# A helical minibinder on the strands of a DUF3237 domain

The surface covered by this binder is a stretch of β-strands and their connecting loops on a DUF3237 domain-containing protein from a Planctomycetaceae bacterium. The binder, 74 residues long, lays two helices across it. All structures and binding effects described here come from computation, and none has been measured.

Target sequence: MTTEFRCTGWWEQTGCGRQPMKSLSLQILQTGILGSGQDMVGTFSLAGKLQPDGTVRILKQYHNRHHVLYVGMYDGEGTMSGLWEIGPDHGRWLIHFETMKGTTTSDIQEIIPA

Starting binder: NPEEAKLLKKILKILKKFVKSAAKGLKKLKKKDGGDGSYYNKSKRIIKEVLEDQFEIFNISKKDAKKLMKLLNQ

Modelled complex:
């Protein structure tokens, strides 16, 4: 059984502010992640995997355009966060979804490489 | 059972849309990649790996998986 979650999220680049993702939703079954959303770049689809050890890999496919690979960790409380890379560009990302406990967005876990 | 069938149809619809979008993106990248084609090949490999993961996770039939991969390669 999959569950559809309404999500909040953002991505950022060094020197730029956080860019929100809107209309963001995820469907999660076991280790599988599917989803969709939009941001200032465009509308996108998500496909990825959340492994039992907490590692997350999500491919963000802008519709009919390029993709961005999101790599990070799930904190166990409804927040996934980490790093993205596309060519020489990189930055941070975060996606938060409500858990069965009804937990709302808490403090963002900081996963920043040096 | 009918609940599992509904879920599978929804997943296949989402995956088909993902694949169509990715296929069009790859076509544009192939046209623009003036180098040795390595970025196109890497991008295609990443998309294939992600899709194969989804096929395994969602227990997608080999027939449906083959159709989706064919759509990606067009």
């Amino acid at each position: 059984m999959t569950t559809e979650f309404r999500c909040t999220g953002w991505w950022e680049q060094t020197g730029c502010g956080r860019q929100p993702m809107k209309s963001l939703s995820l469907q999660i079954l076991q280790t599988g992640i599917l989803g969709s959303g939009q941001d200032m770049v465009g509308t996108f689809s998500l496909a990825g995997k959340l492994q039992p050890d907490g590692t997350v890999r999500i491919l963000k496919q802008y519709h009919n355009r390029h993709h961005v690979l999101y790599v990070g960790m799930y904190d166990g409380e409804g927040t996934m966060s980490g790093l993205w890379e596309i060519g020489p560009d990189h930055g941070r990302w975060l996606i938060h979804f409500e858990t069965m406990k009804g937990t709302t967005t808490s403090d963002i876990q900081e996963i920043i490489p040096a | 059972n009918p609940e599992e069938a509904k879920l599978l149809k929804k997943i296949l619809k989402i995956l088909k849309k993902f694949v169509k979008s990715a296929a069009k993106g790859l076509k544009k990248l192939k046209k623009k990649d003036g180098g040795d084609g390595s970025y196109y090949n890497k991008s295609k490999r990443i998309i294939k790996e992600v899709l194969e993961d989804q096929f395994e996770i969602f227990n997608i039939s080999k027939k449906d998986a083959k159709k989706l991969m064919k759509l990606l390669n067009q």

Each mutant is made from, and compared with, the best design so far, called the incumbent.

## The turn at target H63 and N64

The first mutation is S21G, in helix 1, where the serine touches target H63 and hydrogen-bonds to the backbone of target N64. Predicted binding is improved, and S21G is carried forward. Glycine keeps the main-chain bond to N64, while binder K17 takes up contact with H63. Losing the side chain may let the helix settle against the turn.

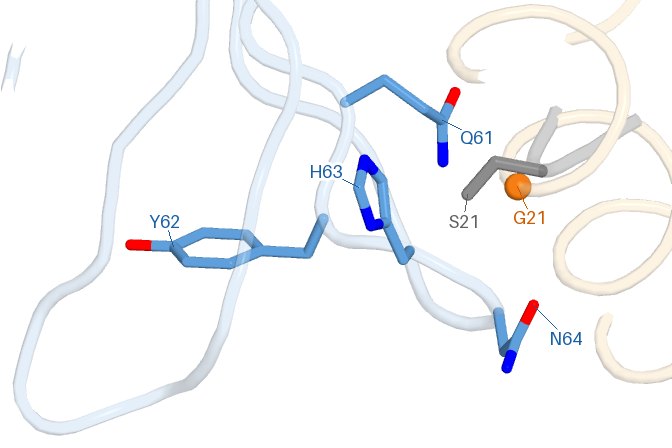
S21G beside target H63 and N64, with the old side chain gray, the new one orange and target residues blue. The close-ups each come from a single predicted structure, whose polar contacts are dashed; the text follows the consensus of the predictions, so the two can differ.

K24E reverses the charge of a lysine lying against target N64. It is predicted to be neutral, and the incumbent stays. Glutamate makes the same contact, so charge seems unimportant beside this uncharged amide.

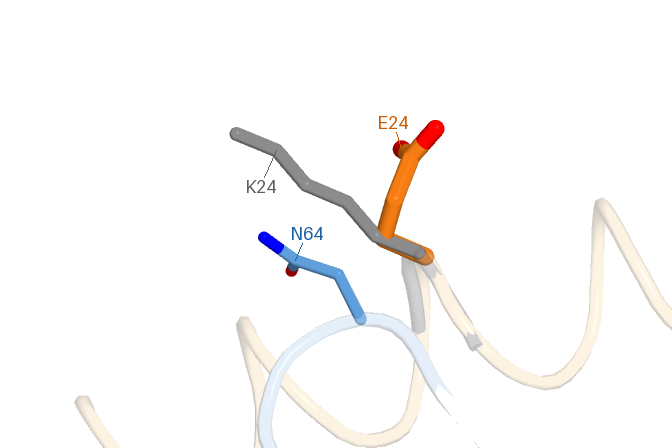
K24E next to target N64.

## The strands and their edge

Next is I14L/G21S/I46Q. Binder I14 rests on target L34, G21 bonds to target N64, and I46, in helix 2, meets target L59. This mutant outperforms in silico and becomes the incumbent. L14 reaches target Q27 as well as L34, and Q46 keeps L59 while adding a hydrogen bond to target H67. S21 trades the main-chain bond for contact with target H63. Since serine undoes the earlier gain, the benefit probably comes from position 14 or 46, though neither is isolated.

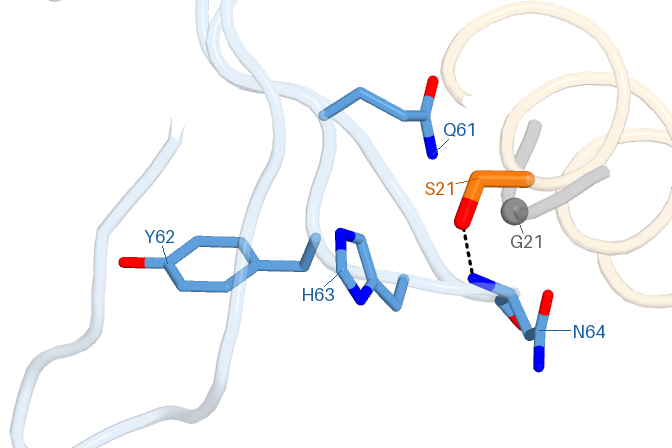
G21S against target residues Q61 to N64.

V50T puts a hydroxyl on a valine that sits over target A47 and L59. Predicted binding is unchanged, and valine stays. Threonine keeps both contacts, presumably because it has nearly the same branched shape.

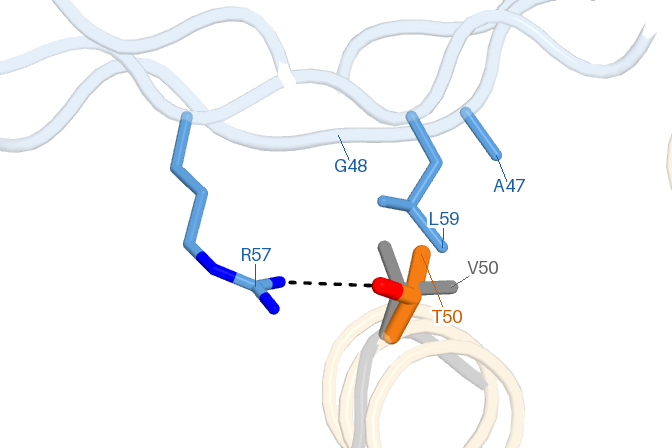
V50T over target A47 and L59.

S21G/K24E/Q46E alters the serine at target H63, the lysine at target N64 and the glutamine spanning target L59 and H67. The model finds no real difference, so the incumbent holds. G21 regains its main-chain bond and E24 still meets N64. E46 keeps the H67 hydrogen bond but leaves L59, so small gains and losses may cancel.

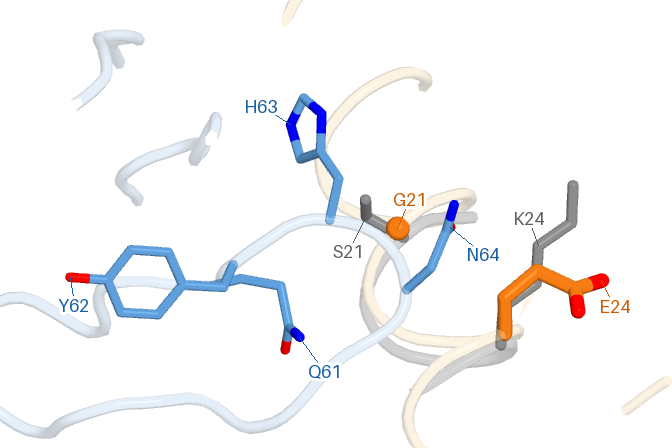
S21G and K24E near target H63 and N64.

In A22Y/Y39L/Q54I, the alanine faces target Q61, the tyrosine grazes target H66 and I86, and the glutamine touches target L34 and bonds to the backbone of target G48. The mutant is a far poorer predicted binder. Y22 extends to target L59 and H67, L39 finds no steady partner, and I54 cannot make the G48 bond. Binder I11 and L14 both leave L34, suggesting that the bulky tyrosine levers helix 1 out of place, although any of the mutations could contribute.

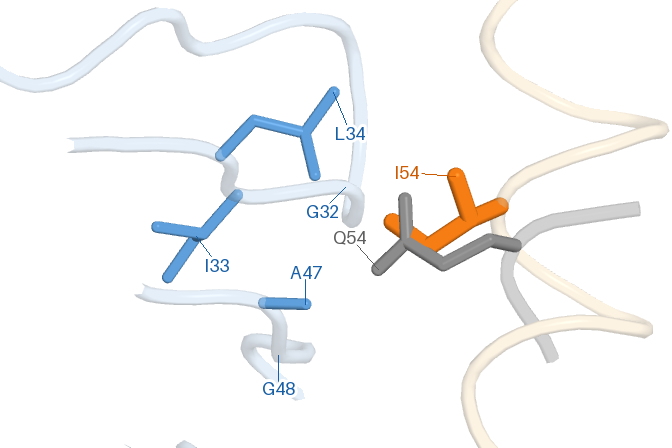
Q54I near target L34 and G48.

S21G/K24E/F58A pairs the same mutations at target H63 and N64 with removal of a ring that covers target L29, G32 and L34. By the model it is more likely to bind, and it takes over as incumbent. G21 again bonds to N64. A58 only skims L29, but binder I11 and I57 now both reach that leucine. The ring may have been keeping its neighbors off the surface. S21G/K24E brought no gain alongside Q46E, which points to F58A without proving it.

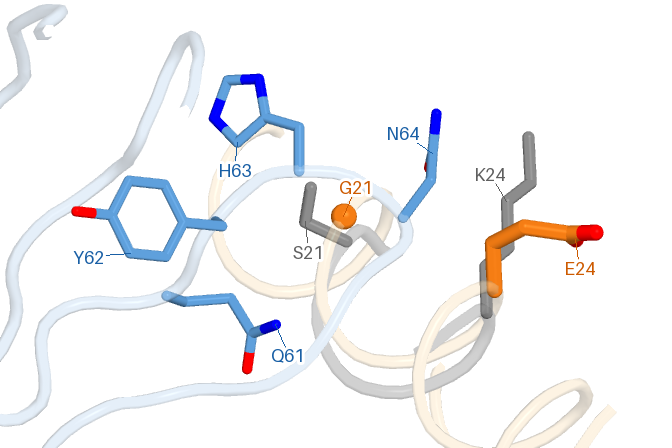
S21G and K24E at the target turn from Q61 to N64.

## The central patch and its surroundings

F18W/Y39W/Q54W introduces three tryptophans. Binder F18 lies across target S45, L46, A47, L59 and Q61, Y39 brushes target I86, and Q54 joins target L34 and G48. Predicted binding is reduced. Yet W39 gains contacts around I86, W54 spreads over target L29 and G32 to L34, and W18 bonds to the L59 backbone. Meanwhile binder G21 loses its bond to target N64 and I11 leaves L29, so the added bulk may disturb the existing fit.

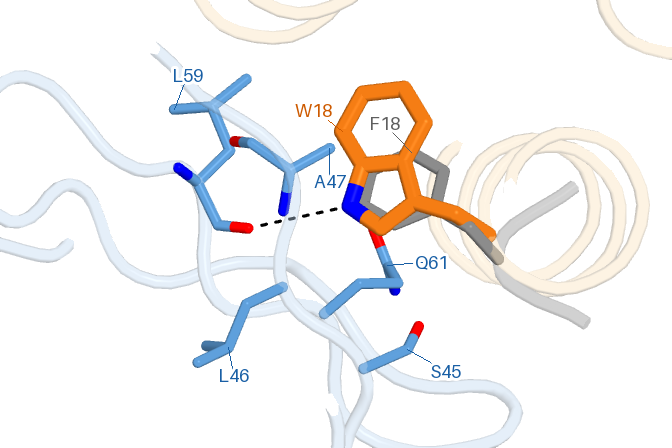
F18W over target S45, L46, A47, L59 and Q61.

E3D/L15I/G21S changes a glutamate with no steady target partner, a leucine on target L34 and the glycine bonded to target N64. The combination is predicted to be neutral and is not kept. D3 remains free, I15 holds L34, and S21 touches target H63 and bonds to the N64 backbone. These conservative swaps seem to offer equivalent contacts.

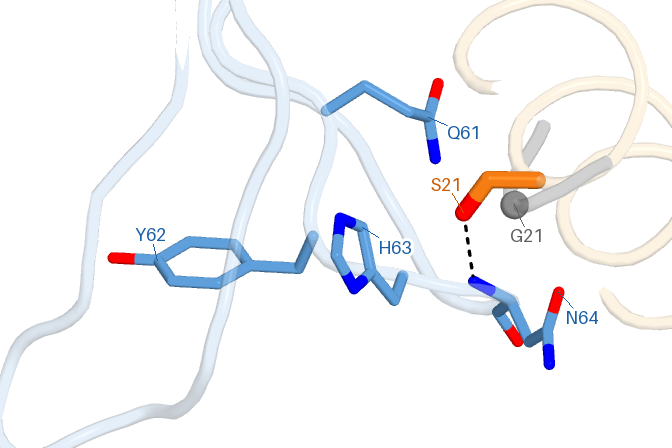
G21S alongside target H63 and N64.

F18N/E24T/A58S replaces the central ring, the glutamate at target N64 and the alanine near target L29. It underperforms badly in silico, and the model cannot place the binder reliably enough to read contacts. Exchanging a broad hydrophobic ring for a small amide is the likeliest cause, though it is not tested alone.

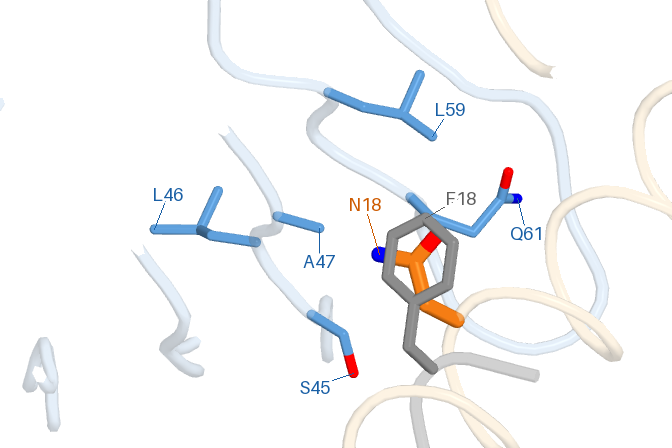
F18N at the target patch around A47, L59 and Q61.

G21N/I47V/A58H involves the glycine at target N64, an isoleucine against target H67 and the alanine near target L29. Predicted binding stays about level, and the incumbent remains. N21 touches target H63 and bonds to the N64 backbone, while the shorter V47 scarcely reaches H67. H58 contacts L29 as binder I11 loses it, apparently an even trade.

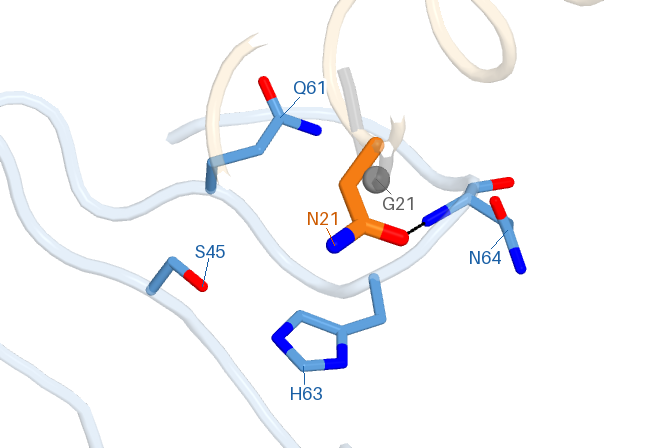
G21N among target S45, Q61, H63 and N64.

A22L/E24M/S43W alters residues facing target Q61, touching target N64 and just reaching target H67, respectively. It is predicted to be strongly deleterious. No dependable binding geometry emerges, so contacts cannot explain the result. Still, both mutants that enlarge A22 fare very poorly, hinting at little room over Q61.

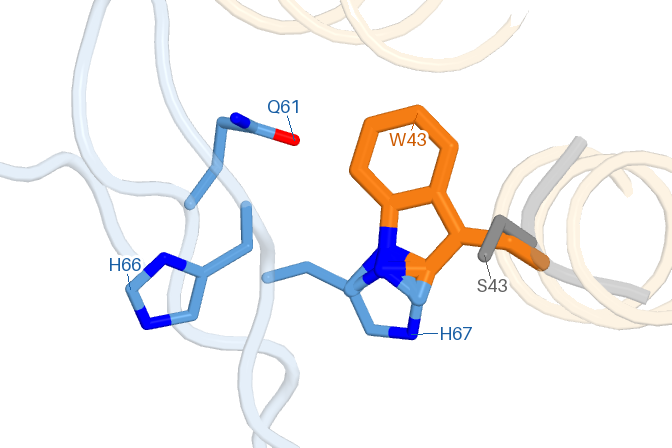
S43W near target Q61, H66 and H67.

## Along helix 1

In L7N/L14V/F18W, binder L7 lightly contacts target T3, Q27 and L29, L14 meets target Q27 and L34, and F18 fills the central patch. This mutant is much less likely to bind, by the model. W18 covers the same patch, but V14 falls short of Q27 and N7 only grazes the target's N-terminus. Binder K10 loses its salt bridge to target E4, I11 leaves L34, and G21 loses its bond to target N64. The helix seems to have slipped along its length.

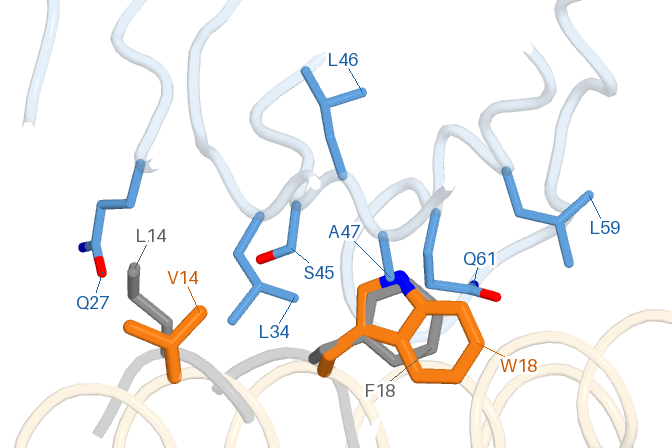
F18W and L14V over target Q27, L34, A47 and L59.

K17R replaces the lysine resting on target H63. The prediction is essentially unchanged, and lysine stays. Arginine makes the same contact, so either long basic side chain appears to serve.

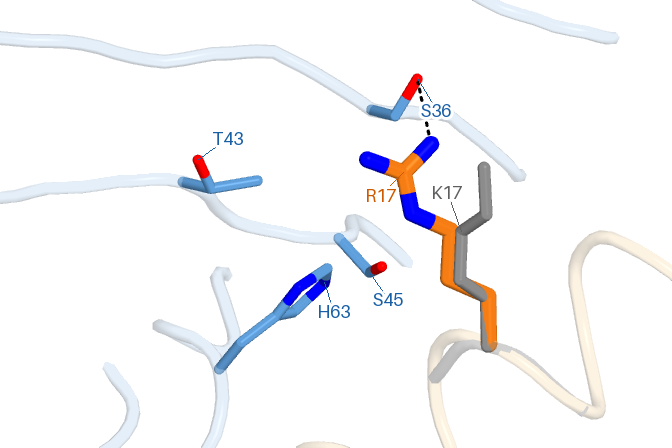
K17R near target S45 and H63.

## The floor at target A47 and L59

F18W now comes alone, replacing the ring that spans target S45 to A47, L59 and Q61. It is a poorer predicted binder. Tryptophan keeps those contacts and adds a hydrogen bond to the L59 backbone, but binder Q46 loses L59 and I57 loses target L29. The larger ring probably nudges helix 2 aside. This loss is smaller than that of L7N/L14V/F18W, so L7N, L14V or both evidently added to the damage there.

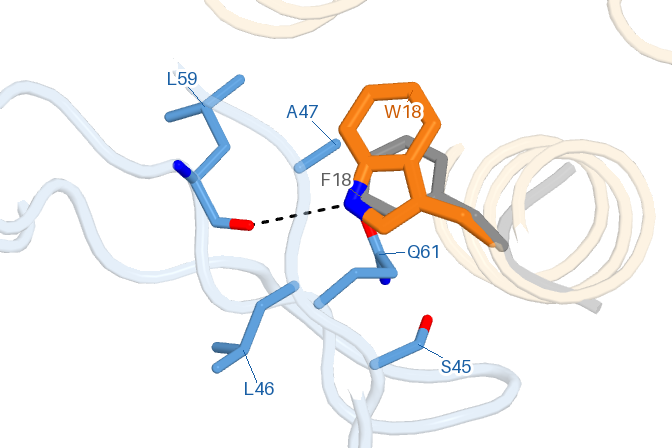
F18W against target S45, L46, A47, L59 and Q61.

V50E puts a charge in place of the valine over target A47 and L59. Predicted binding is sharply reduced. Glutamate loses A47 and hardly reaches L59, and binder Q46 and I57 lose their contacts with target L59 and L29. Given that threonine was tolerated, the likely problem is a longer, charged side chain on a nonpolar floor.

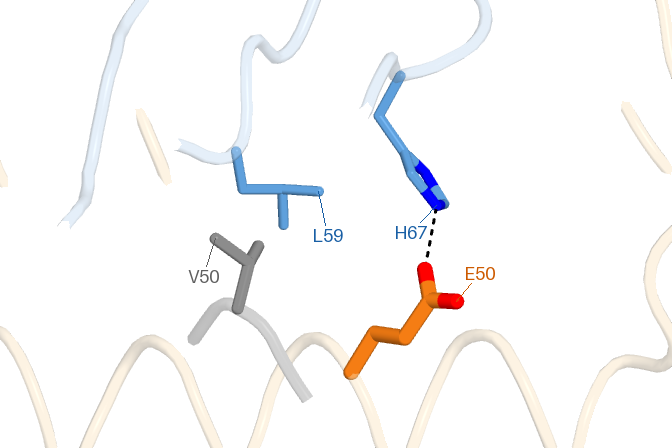
V50E near target L59 and H67, with the old binder laid onto the new pose.

## What the target wants

The best design carries I14L/S21G/K24E/I46Q/F58A relative to the start. It is a far better predicted binder, with a confidently modelled interface.

Final binder: NPEEAKLLKKILKLLKKFVKGAAEGLKKLKKKDGGDGSYYNKSKRQIKEVLEDQFEIANISKKDAKKLMKLLNQ

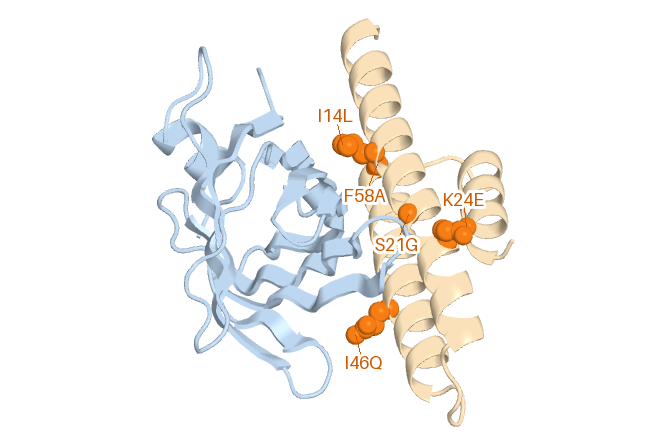
The final complex, with the target pale blue, the binder pale orange and side chains that differ from the start as orange spheres.

The predictions favor a core of binder F18 and a compact, uncharged residue at position 50, both over target A47 and L59. Beside it, aliphatic side chains at binder positions 11, 14, 15 and 57 cover target L29 and L34, apparently helped by a small residue at 58.

Around that core, the favored design bonds binder Q46 to target H67, Q54 to the target G48 backbone, and K10 to target E4. At the target's H63 and N64 turn, glycine suits binder position 21, though serine and asparagine are tolerated in combinations. Position 17 accepts lysine or arginine, and 24 accepts either charge.

The predictions argue against tryptophan at 18 and glutamate at 50. Less directly, they also disfavor a small polar residue at 18, bulk at 22 and trimming the leucines at 7 and 14. On this surface, extra contacts seem worthwhile only when both helices stay seated.